# Fitting a helical minibinder to a head decoration protein

How can a small helical protein cover a surface that mixes oily side chains with charged and polar ones? The strands and loops of this head decoration protein from Alphaproteobacteria pose that problem: burying nonpolar surface is generally favorable, but polar groups that lose their water need new partners. All structures and binding outcomes here are computed predictions, and none comes from an experiment.

Target sequence: MRDIHHNIKTVQTLDPAMTTAARAGAPLDRQGFEAVEHIVLFGASGDTLSSTLKTDVKLEASEDGTSWSPVTDSRLTSGVPVSTAGVFATVDAAAKAQMAYRIGYVGNARYSRVSLVLTGTHASGTPVAALALLTKANVKPVT

Starting binder: SDLLEALESLVQILTYFKKNGASEPILDVFGEELSLLRMQVIESGDREIFDKFREFRDEHREVAQ

The predicted pose of the binder on its target:
């Protein structure tokens, strides 16, 4: 049901780019919204991926937009499993690239972001972009 | 506007992935997000945004249904 369709906001949080080093997504300010969904898009890697040449995707939260902690409680991610480092996706094989990864955030922090942590030397890199959906608006009326 | 910014973001990302290898799972995400945006544009009643959305859809019909 989408009778409040204008109560959903779509925001780009990682510009599309060939990714060869760690990247932090733009801080997403959830003010006015109760829920966020982060979507991370991975293209094909130009490198031979493995357990020693990979990209981990982390979900992080912040009260002030500058001090970040990993989100490690799956109740705050709408049940998506997260590691103790906040990792919810690991792209360590070709079959895991060319995919989309999603995670929700329904905790109390004002800001959330996805960030990319790369293990190994990614000489060619991987195309990555990210979007976020802000949902369940608090202040916008339904039509 | 938020809708125009969302459309511009989707255009930028889709264009990038088409040049660098868009997979079916990625195109499916765009189909879903474009469907959502279409409904938001219709409900907004904003003619300028609607015209821009139609132009984008016509250029990328393989994902914009």
């Amino acid at each position: 049901m989408r009778d409040i369709h204008h109560n959903i906001k779509t925001v780009q949080t990682l510009d599309p780019a060939m990714t060869t080093a760690a990247r932090a997504g733009a801080p997403l300010d959830r003010q006015g919204f109760e829920a966020v969904e982060h979507i991370v898009l991975f293209g094909a890697s130009g490198d031979t991926l493995s357990s020693t040449l990979k990209t981990d995707v982390k979900l992080e939260a912040s009260e002030d937009g500058t001090s970040w902690s990993p989100v490690t409680d799956s109740r705050l991610t709408s049940g998506v499993p997260v590691s103790t480092a906040g990792v919810f996706a690991t792209v360590d094989a070709a079959a895991k690239a060319q995919m989309a990864y999603r995670i929700g955030y329904v905790g109390n922090a004002r800001y959330s972001r996805v960030s990319l942590v790369l293990t190994g030397t990614h000489a060619s890199g991987t195309p990555v972009a990210a979007l976020a959906l802000l949902t369940k608006a608090n202040v916008k009326p339904v039509t | 506007s938020d809708l125009l910014e969302a459309l511009e973001s989707l255009v930028q990302i889709l264009t990038y992935f088409k040049k660098n290898g868009a997979s079916e799972p990625i195109l499916d995400v765009f189909g879903e997000e474009l469907s959502l945006l279409r409904m938001q544009v219709i409900e907004s009643g904003d003619r300028e945004i609607f015209d821009k959305f139609r132009e984008f859809r016509d250029e990328h019909r393989e994902v914009a249904q």

The binder presents its first two helices to the target. Each step makes a pair of edits to the incumbent, the best binder so far.

## The two helices against the target's strands

What happens with I13S in helix 1 and Q40R in helix 2? Predicted binding is about unchanged, and the start remains the incumbent. Binder I13 lies against target Q12, P16, A129 and L131, whereas serine makes only a hydrogen bond to Q12, which may offset the lost nonpolar contact. Binder R40 keeps glutamine's hydrogen bond to the backbone of target I8 but lets go of H5.

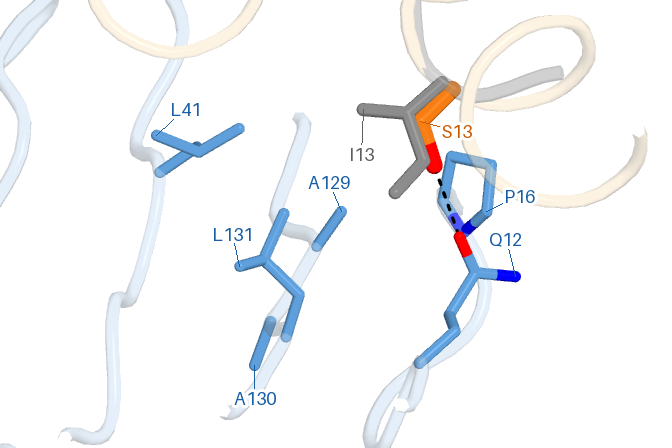
I13S is shown near target Q12, P16, A129 and L131, with the old side chain gray, the new one orange and target residues blue. Throughout, dashed lines are the polar contacts of just the one model drawn; the text goes by what most predictions agree on, which may be fewer bonds.

How does helix 2 take E33D with E43L? Predicted affinity is far lower, so neither edit is kept. Binder D33 still touches target L133 and adds a salt bridge to R102, while L43 loses glutamate's contact with target H5. The new salt bridge is evidently not enough, though either edit could be responsible for the drop.

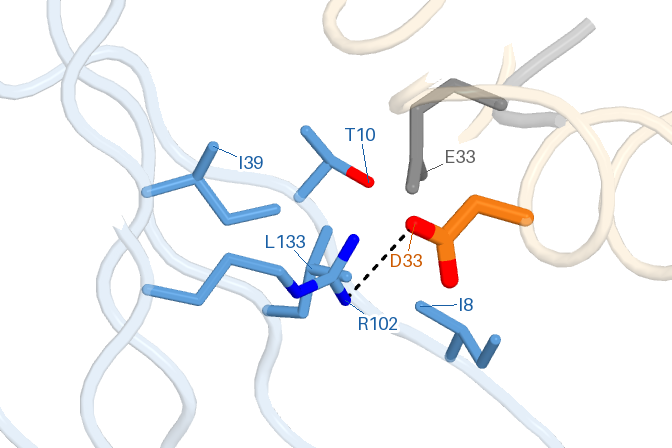
E33D is shown among target I8, T10, I39, R102 and L133.

What if position 43 changes charge, in E43R, alongside I26V? The design ranks about the same, and the incumbent stays. Binder position 26 only grazes target F42, Q98 and M99 with either side chain. R43 trades contact with target H5 for a hydrogen bond to the backbone of I4, and binder E33 gains a salt bridge to target R2. Glutamate itself seems dispensable at 43.

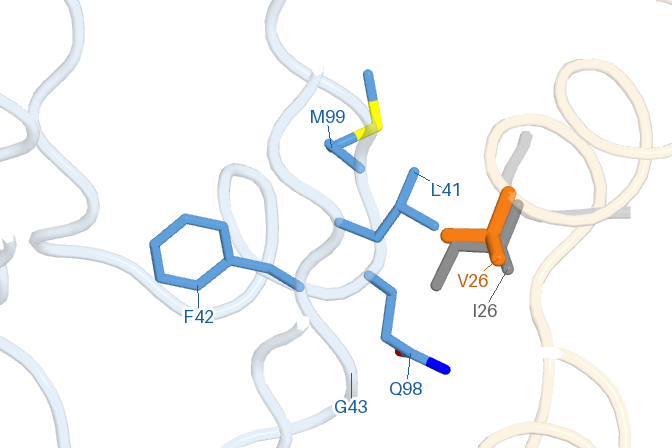
I26V is shown beside target L41, F42, G43, Q98 and M99.

Where do the binder edits Q12F and V29E lead? Predicted binding is far weaker, and the pair is dropped. In the incumbent, binder Q12 hydrogen bonds to target Q12, and V29 rests on target L41. The variant cannot be placed reliably, so its contacts are unknown. Phenylalanine cannot make that hydrogen bond, and glutamate would bring charge to a nonpolar patch, so either could be costly.

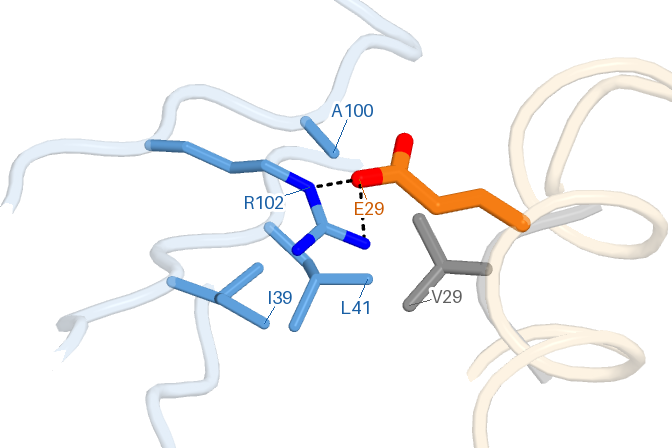
V29E is shown with target I39, L41, A100 and R102.

How do F17L and P25T fare together? They are strongly disfavored by the calculation and are set aside. Binder F17 spans target L41, G43, P127, V128 and A129, while P25 meets target M99 near the start of helix 2. No dependable complex emerges for the variant. Leucine may cover too little of the ring's footprint, although threonine's share is unknown.

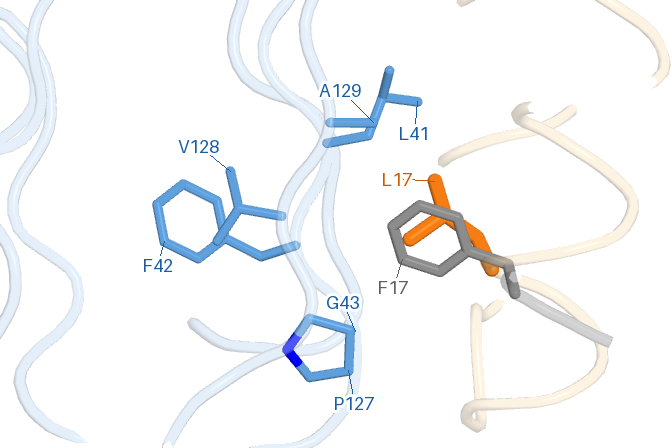
F17L is shown against target L41, G43, P127, V128 and A129.

## Around target D15, P16 and the amino terminus

What comes of Q12K with Y16F, one turn apart on the binder's first helix? Predicted binding is improved, and this design becomes the incumbent. Lysine stays against target P16 and exchanges the hydrogen bond to target Q12 for a salt bridge with D15. Binder F16 loses tyrosine's hydrogen bond to the backbone of target M18, but its ring contacts P16, A17, M18 and P127. Both the charge pairing and the nonpolar ring plausibly suit this patch, and neither can be credited alone.

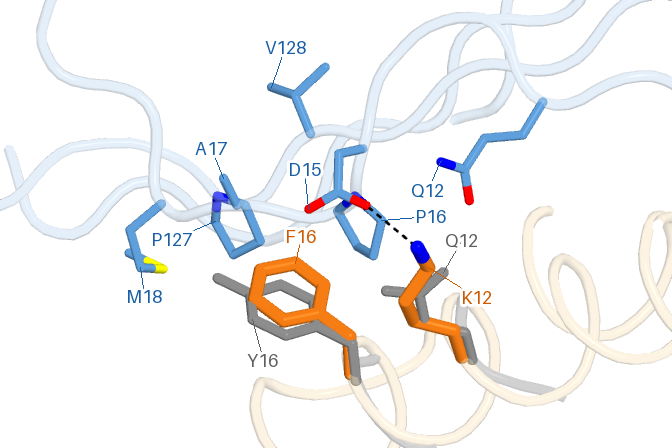
Y16F and Q12K are shown near target Q12, D15, P16, A17, M18 and P127.

How does this incumbent respond to L10Y and E43D? Predicted affinity is lower, so both are left behind. Binder L10 only brushes target L131, whereas tyrosine settles against it and hydrogen bonds to T10. D43 keeps glutamate's hydrogen bonds to target H5 and H6, and no longer sits close to the like charge of D3. These apparently helpful changes do not explain the decline.

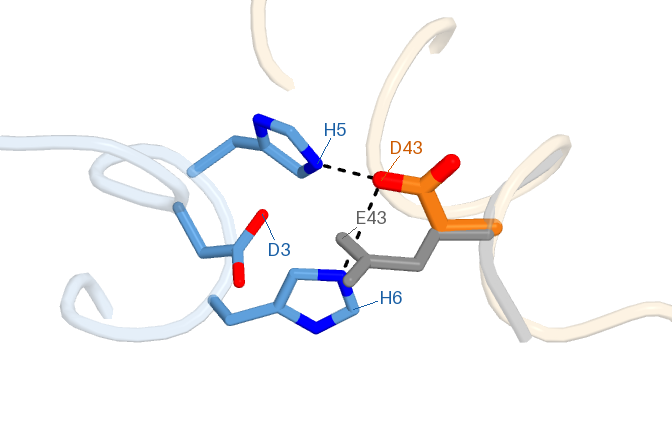
E43D is shown beside target D3, H5 and H6.

## The periphery and the central nonpolar patch

What about E24R in helix 2 and E59L in helix 3? Predicted binding is far stronger, and both edits pass into the new incumbent. Neither position has a lasting contact with the target, before or after. Elsewhere, binder K12 and E33 gain hydrogen bonds to target Q12 and T10 respectively, and V29 reaches target I39, while some contacts with target H5 and L133 disappear. The edits make the binder less negative and might alter its fold or electrostatics, but direct contacts offer no explanation.

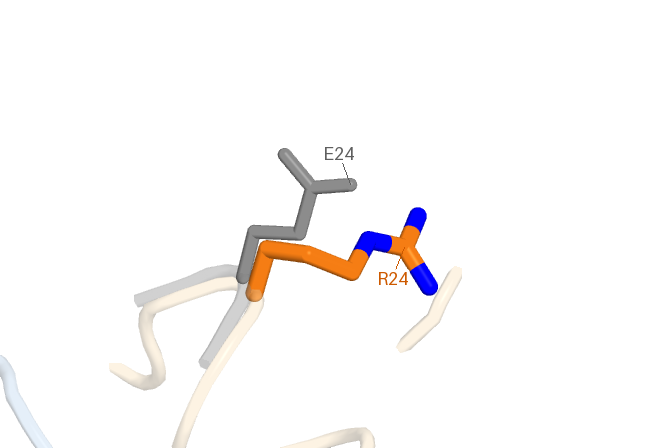
E24R is shown with no target residue near enough to draw.

What follows from F16A together with V29P? The design ranks far lower and is not kept. Of the ring's contacts with target P16, A17 and P127, alanine retains only P16. Proline touches target I39 and A100 but gives up L41, and it lacks the backbone hydrogen bond donor that a helix normally uses. Lost nonpolar coverage and a strained helix are both plausible causes.

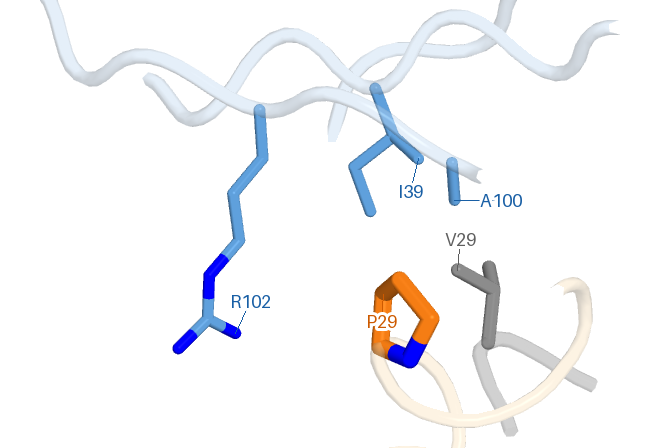
V29P is shown near target I39, A100 and R102, with the old binder laid onto the new pose.

Does pairing F17L with K12M change the ranking? Predicted binding is reduced, and the incumbent holds. Methionine remains against target P16 but cannot reproduce lysine's salt bridge to D15 or hydrogen bond to Q12. Leucine keeps target L41 while losing P127 and V128. New contacts from neighboring binder residues to target A44 and Q98 apparently fail to compensate.

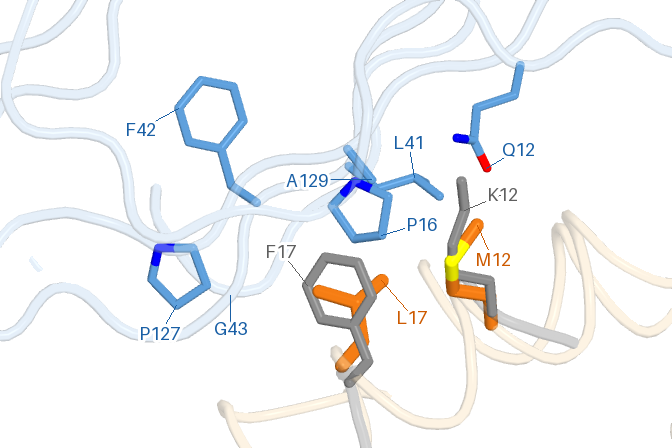
F17L and K12M are shown with target Q12, P16, L41, P127 and A129.

What do I13V and F17G do on adjacent turns of helix 1? Predicted affinity is much lower, and neither is retained. The variant has no trustworthy placement on the target. Valine trims a side chain that reaches target A129 and L131, while glycine removes the ring over L41, P127 and V128 and tends to loosen helices. Glycine is the likelier cause, though it is not tested alone.

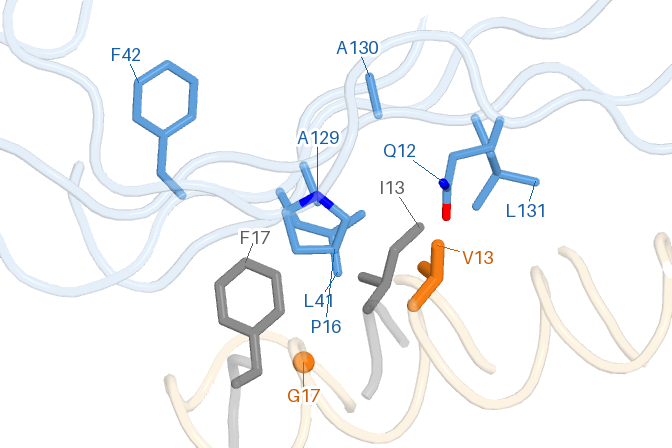
I13V and F17G are shown among target Q12, P16, L41, A129 and L131.

How does I13S fare when its partner is L36D? Predicted binding is essentially unchanged, leaving the incumbent in place. Serine again replaces isoleucine's broad contact with a hydrogen bond to target Q12, while binder K12 loses its own bond to that residue. Aspartate touches target I8 as leucine does. Neither position appears to require a large nonpolar side chain.

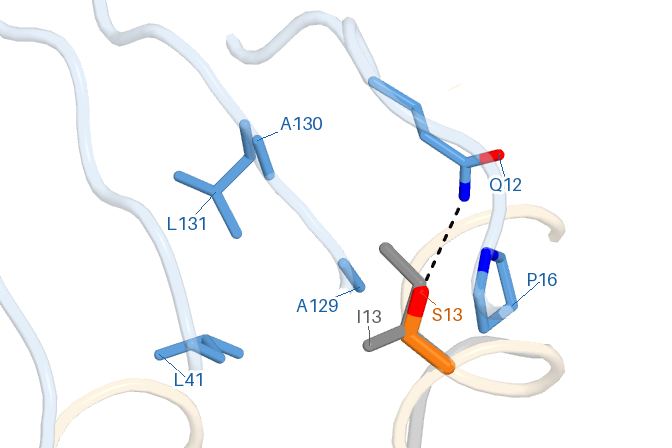
I13S is shown facing target Q12, P16, L41, A129 and L131.

What is the effect of A6S with F17N? The calculation strongly disfavors this pair, which is discarded. Serine keeps alanine's contact with target T10 and adds a hydrogen bond to its backbone. Asparagine touches target L41 but misses P127 and V128, and the binder shifts, losing contacts such as that between its D2 and target K9. The result fits the idea that F17 helps seat helix 1.

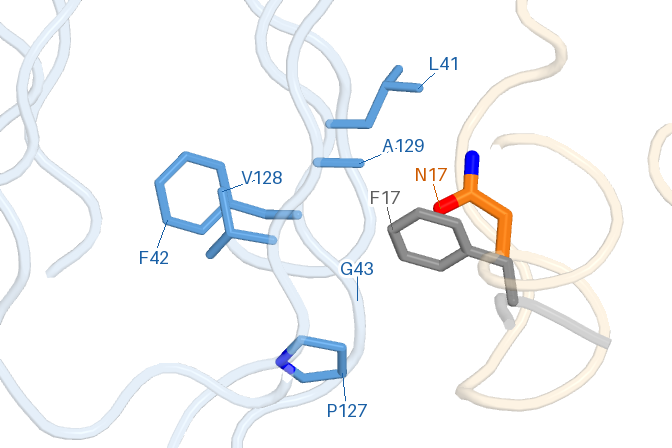
F17N is shown near target L41, F42, G43, P127, V128 and A129.

## The flanks of the interface

Where does the design land with I13M and Q40E? It ranks roughly level with the incumbent, which stays. Methionine preserves contact with target P16, A129 and L131, as another nonpolar side chain might be expected to. Glutamate loses the hydrogen bond to the backbone of target I8 and merely skims that stretch, suggesting that this bond is not essential.

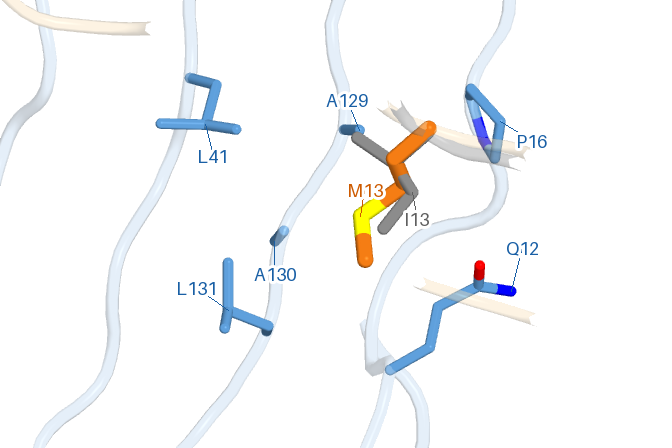
I13M is shown among target Q12, P16, A129 and L131.

What do two alanines in helix 2, P25A and G31A, bring? Predicted affinity is about the same, so neither is adopted. Binder A25 meets target M99 just as proline does, and position 31 makes no persistent target contact in either form. A small nonpolar side chain seems sufficient at 25.

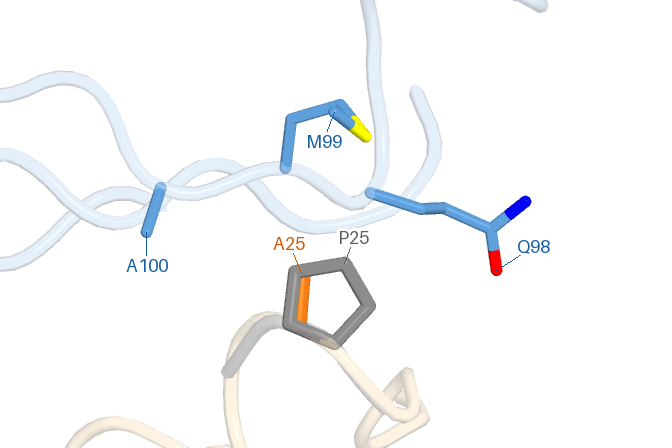
P25A is shown next to target Q98, M99 and A100.

And how do N20D and E32D compare with the incumbent? Predicted binding is little changed, and the edits are not carried forward. Binder D20 has only a glancing contact with target P127, where asparagine sits more closely. D32 preserves the salt bridge to target R102, so the shorter acid apparently has enough reach.

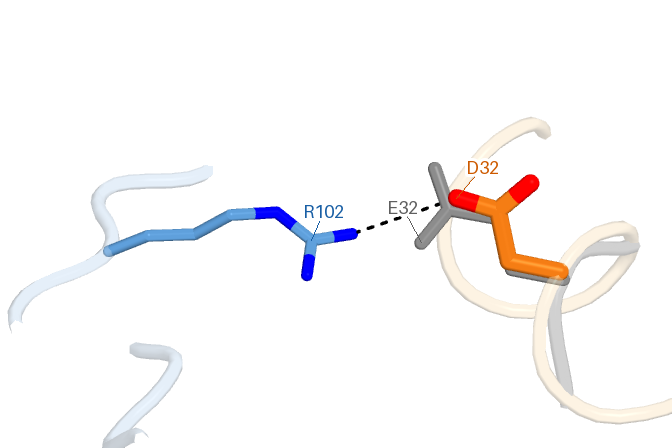
E32D is shown with target R102.

## The interface as a whole

The best design overall carries Q12K, Y16F, E24R and E59L. Its predicted binding is far stronger than that of the start, and its interface is modelled with confidence.

Final binder: SDLLEALESLVKILTFFKKNGASRPILDVFGEELSLLRMQVIESGDREIFDKFREFRDLHREVAQ

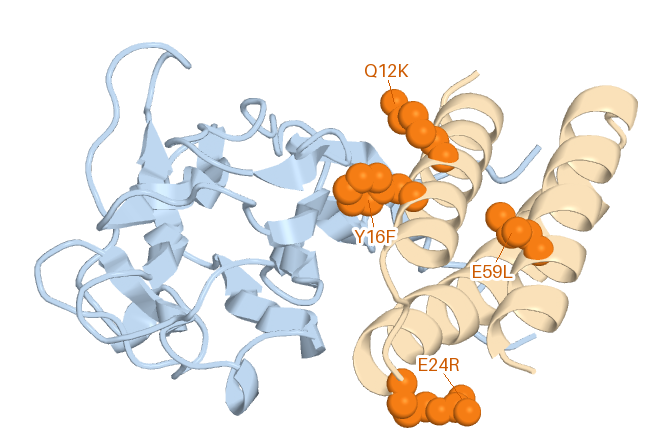
The whole final complex is shown with the target pale blue, the binder pale orange and the side chains that differ from the start as orange spheres.

The predictions favor aromatic rings at binder positions 16 and 17, with F16 over target P16, A17 and P127, and F17 across L41, P127 and V128. Every variant that replaces F17 ranks lower, although each carries a second edit. Nearby, the favored combination includes lysine at binder position 12, within reach of target D15 and Q12.

On helix 2, the best design places nonpolar I26, V29 and F30 against target L41, and an acid at 32, where either length serves, against target R102. The calculation also favors binder R24 and L59 as a pair, despite their lack of direct contact. Binder positions 13, 20, 25, 26, 36 and 40 each tolerate at least one substitution.

The changes to avoid, judging from paired edits, are removing either aromatic ring, putting glutamate or proline at 29, and making position 12 nonpolar. The pairs E33D with E43L and L10Y with E43D are also disfavored, even though each adds a polar contact. Above all, the predictions favor a binder that keeps the target's nonpolar patch around L41 and P127 covered, with complementary charges at its edges.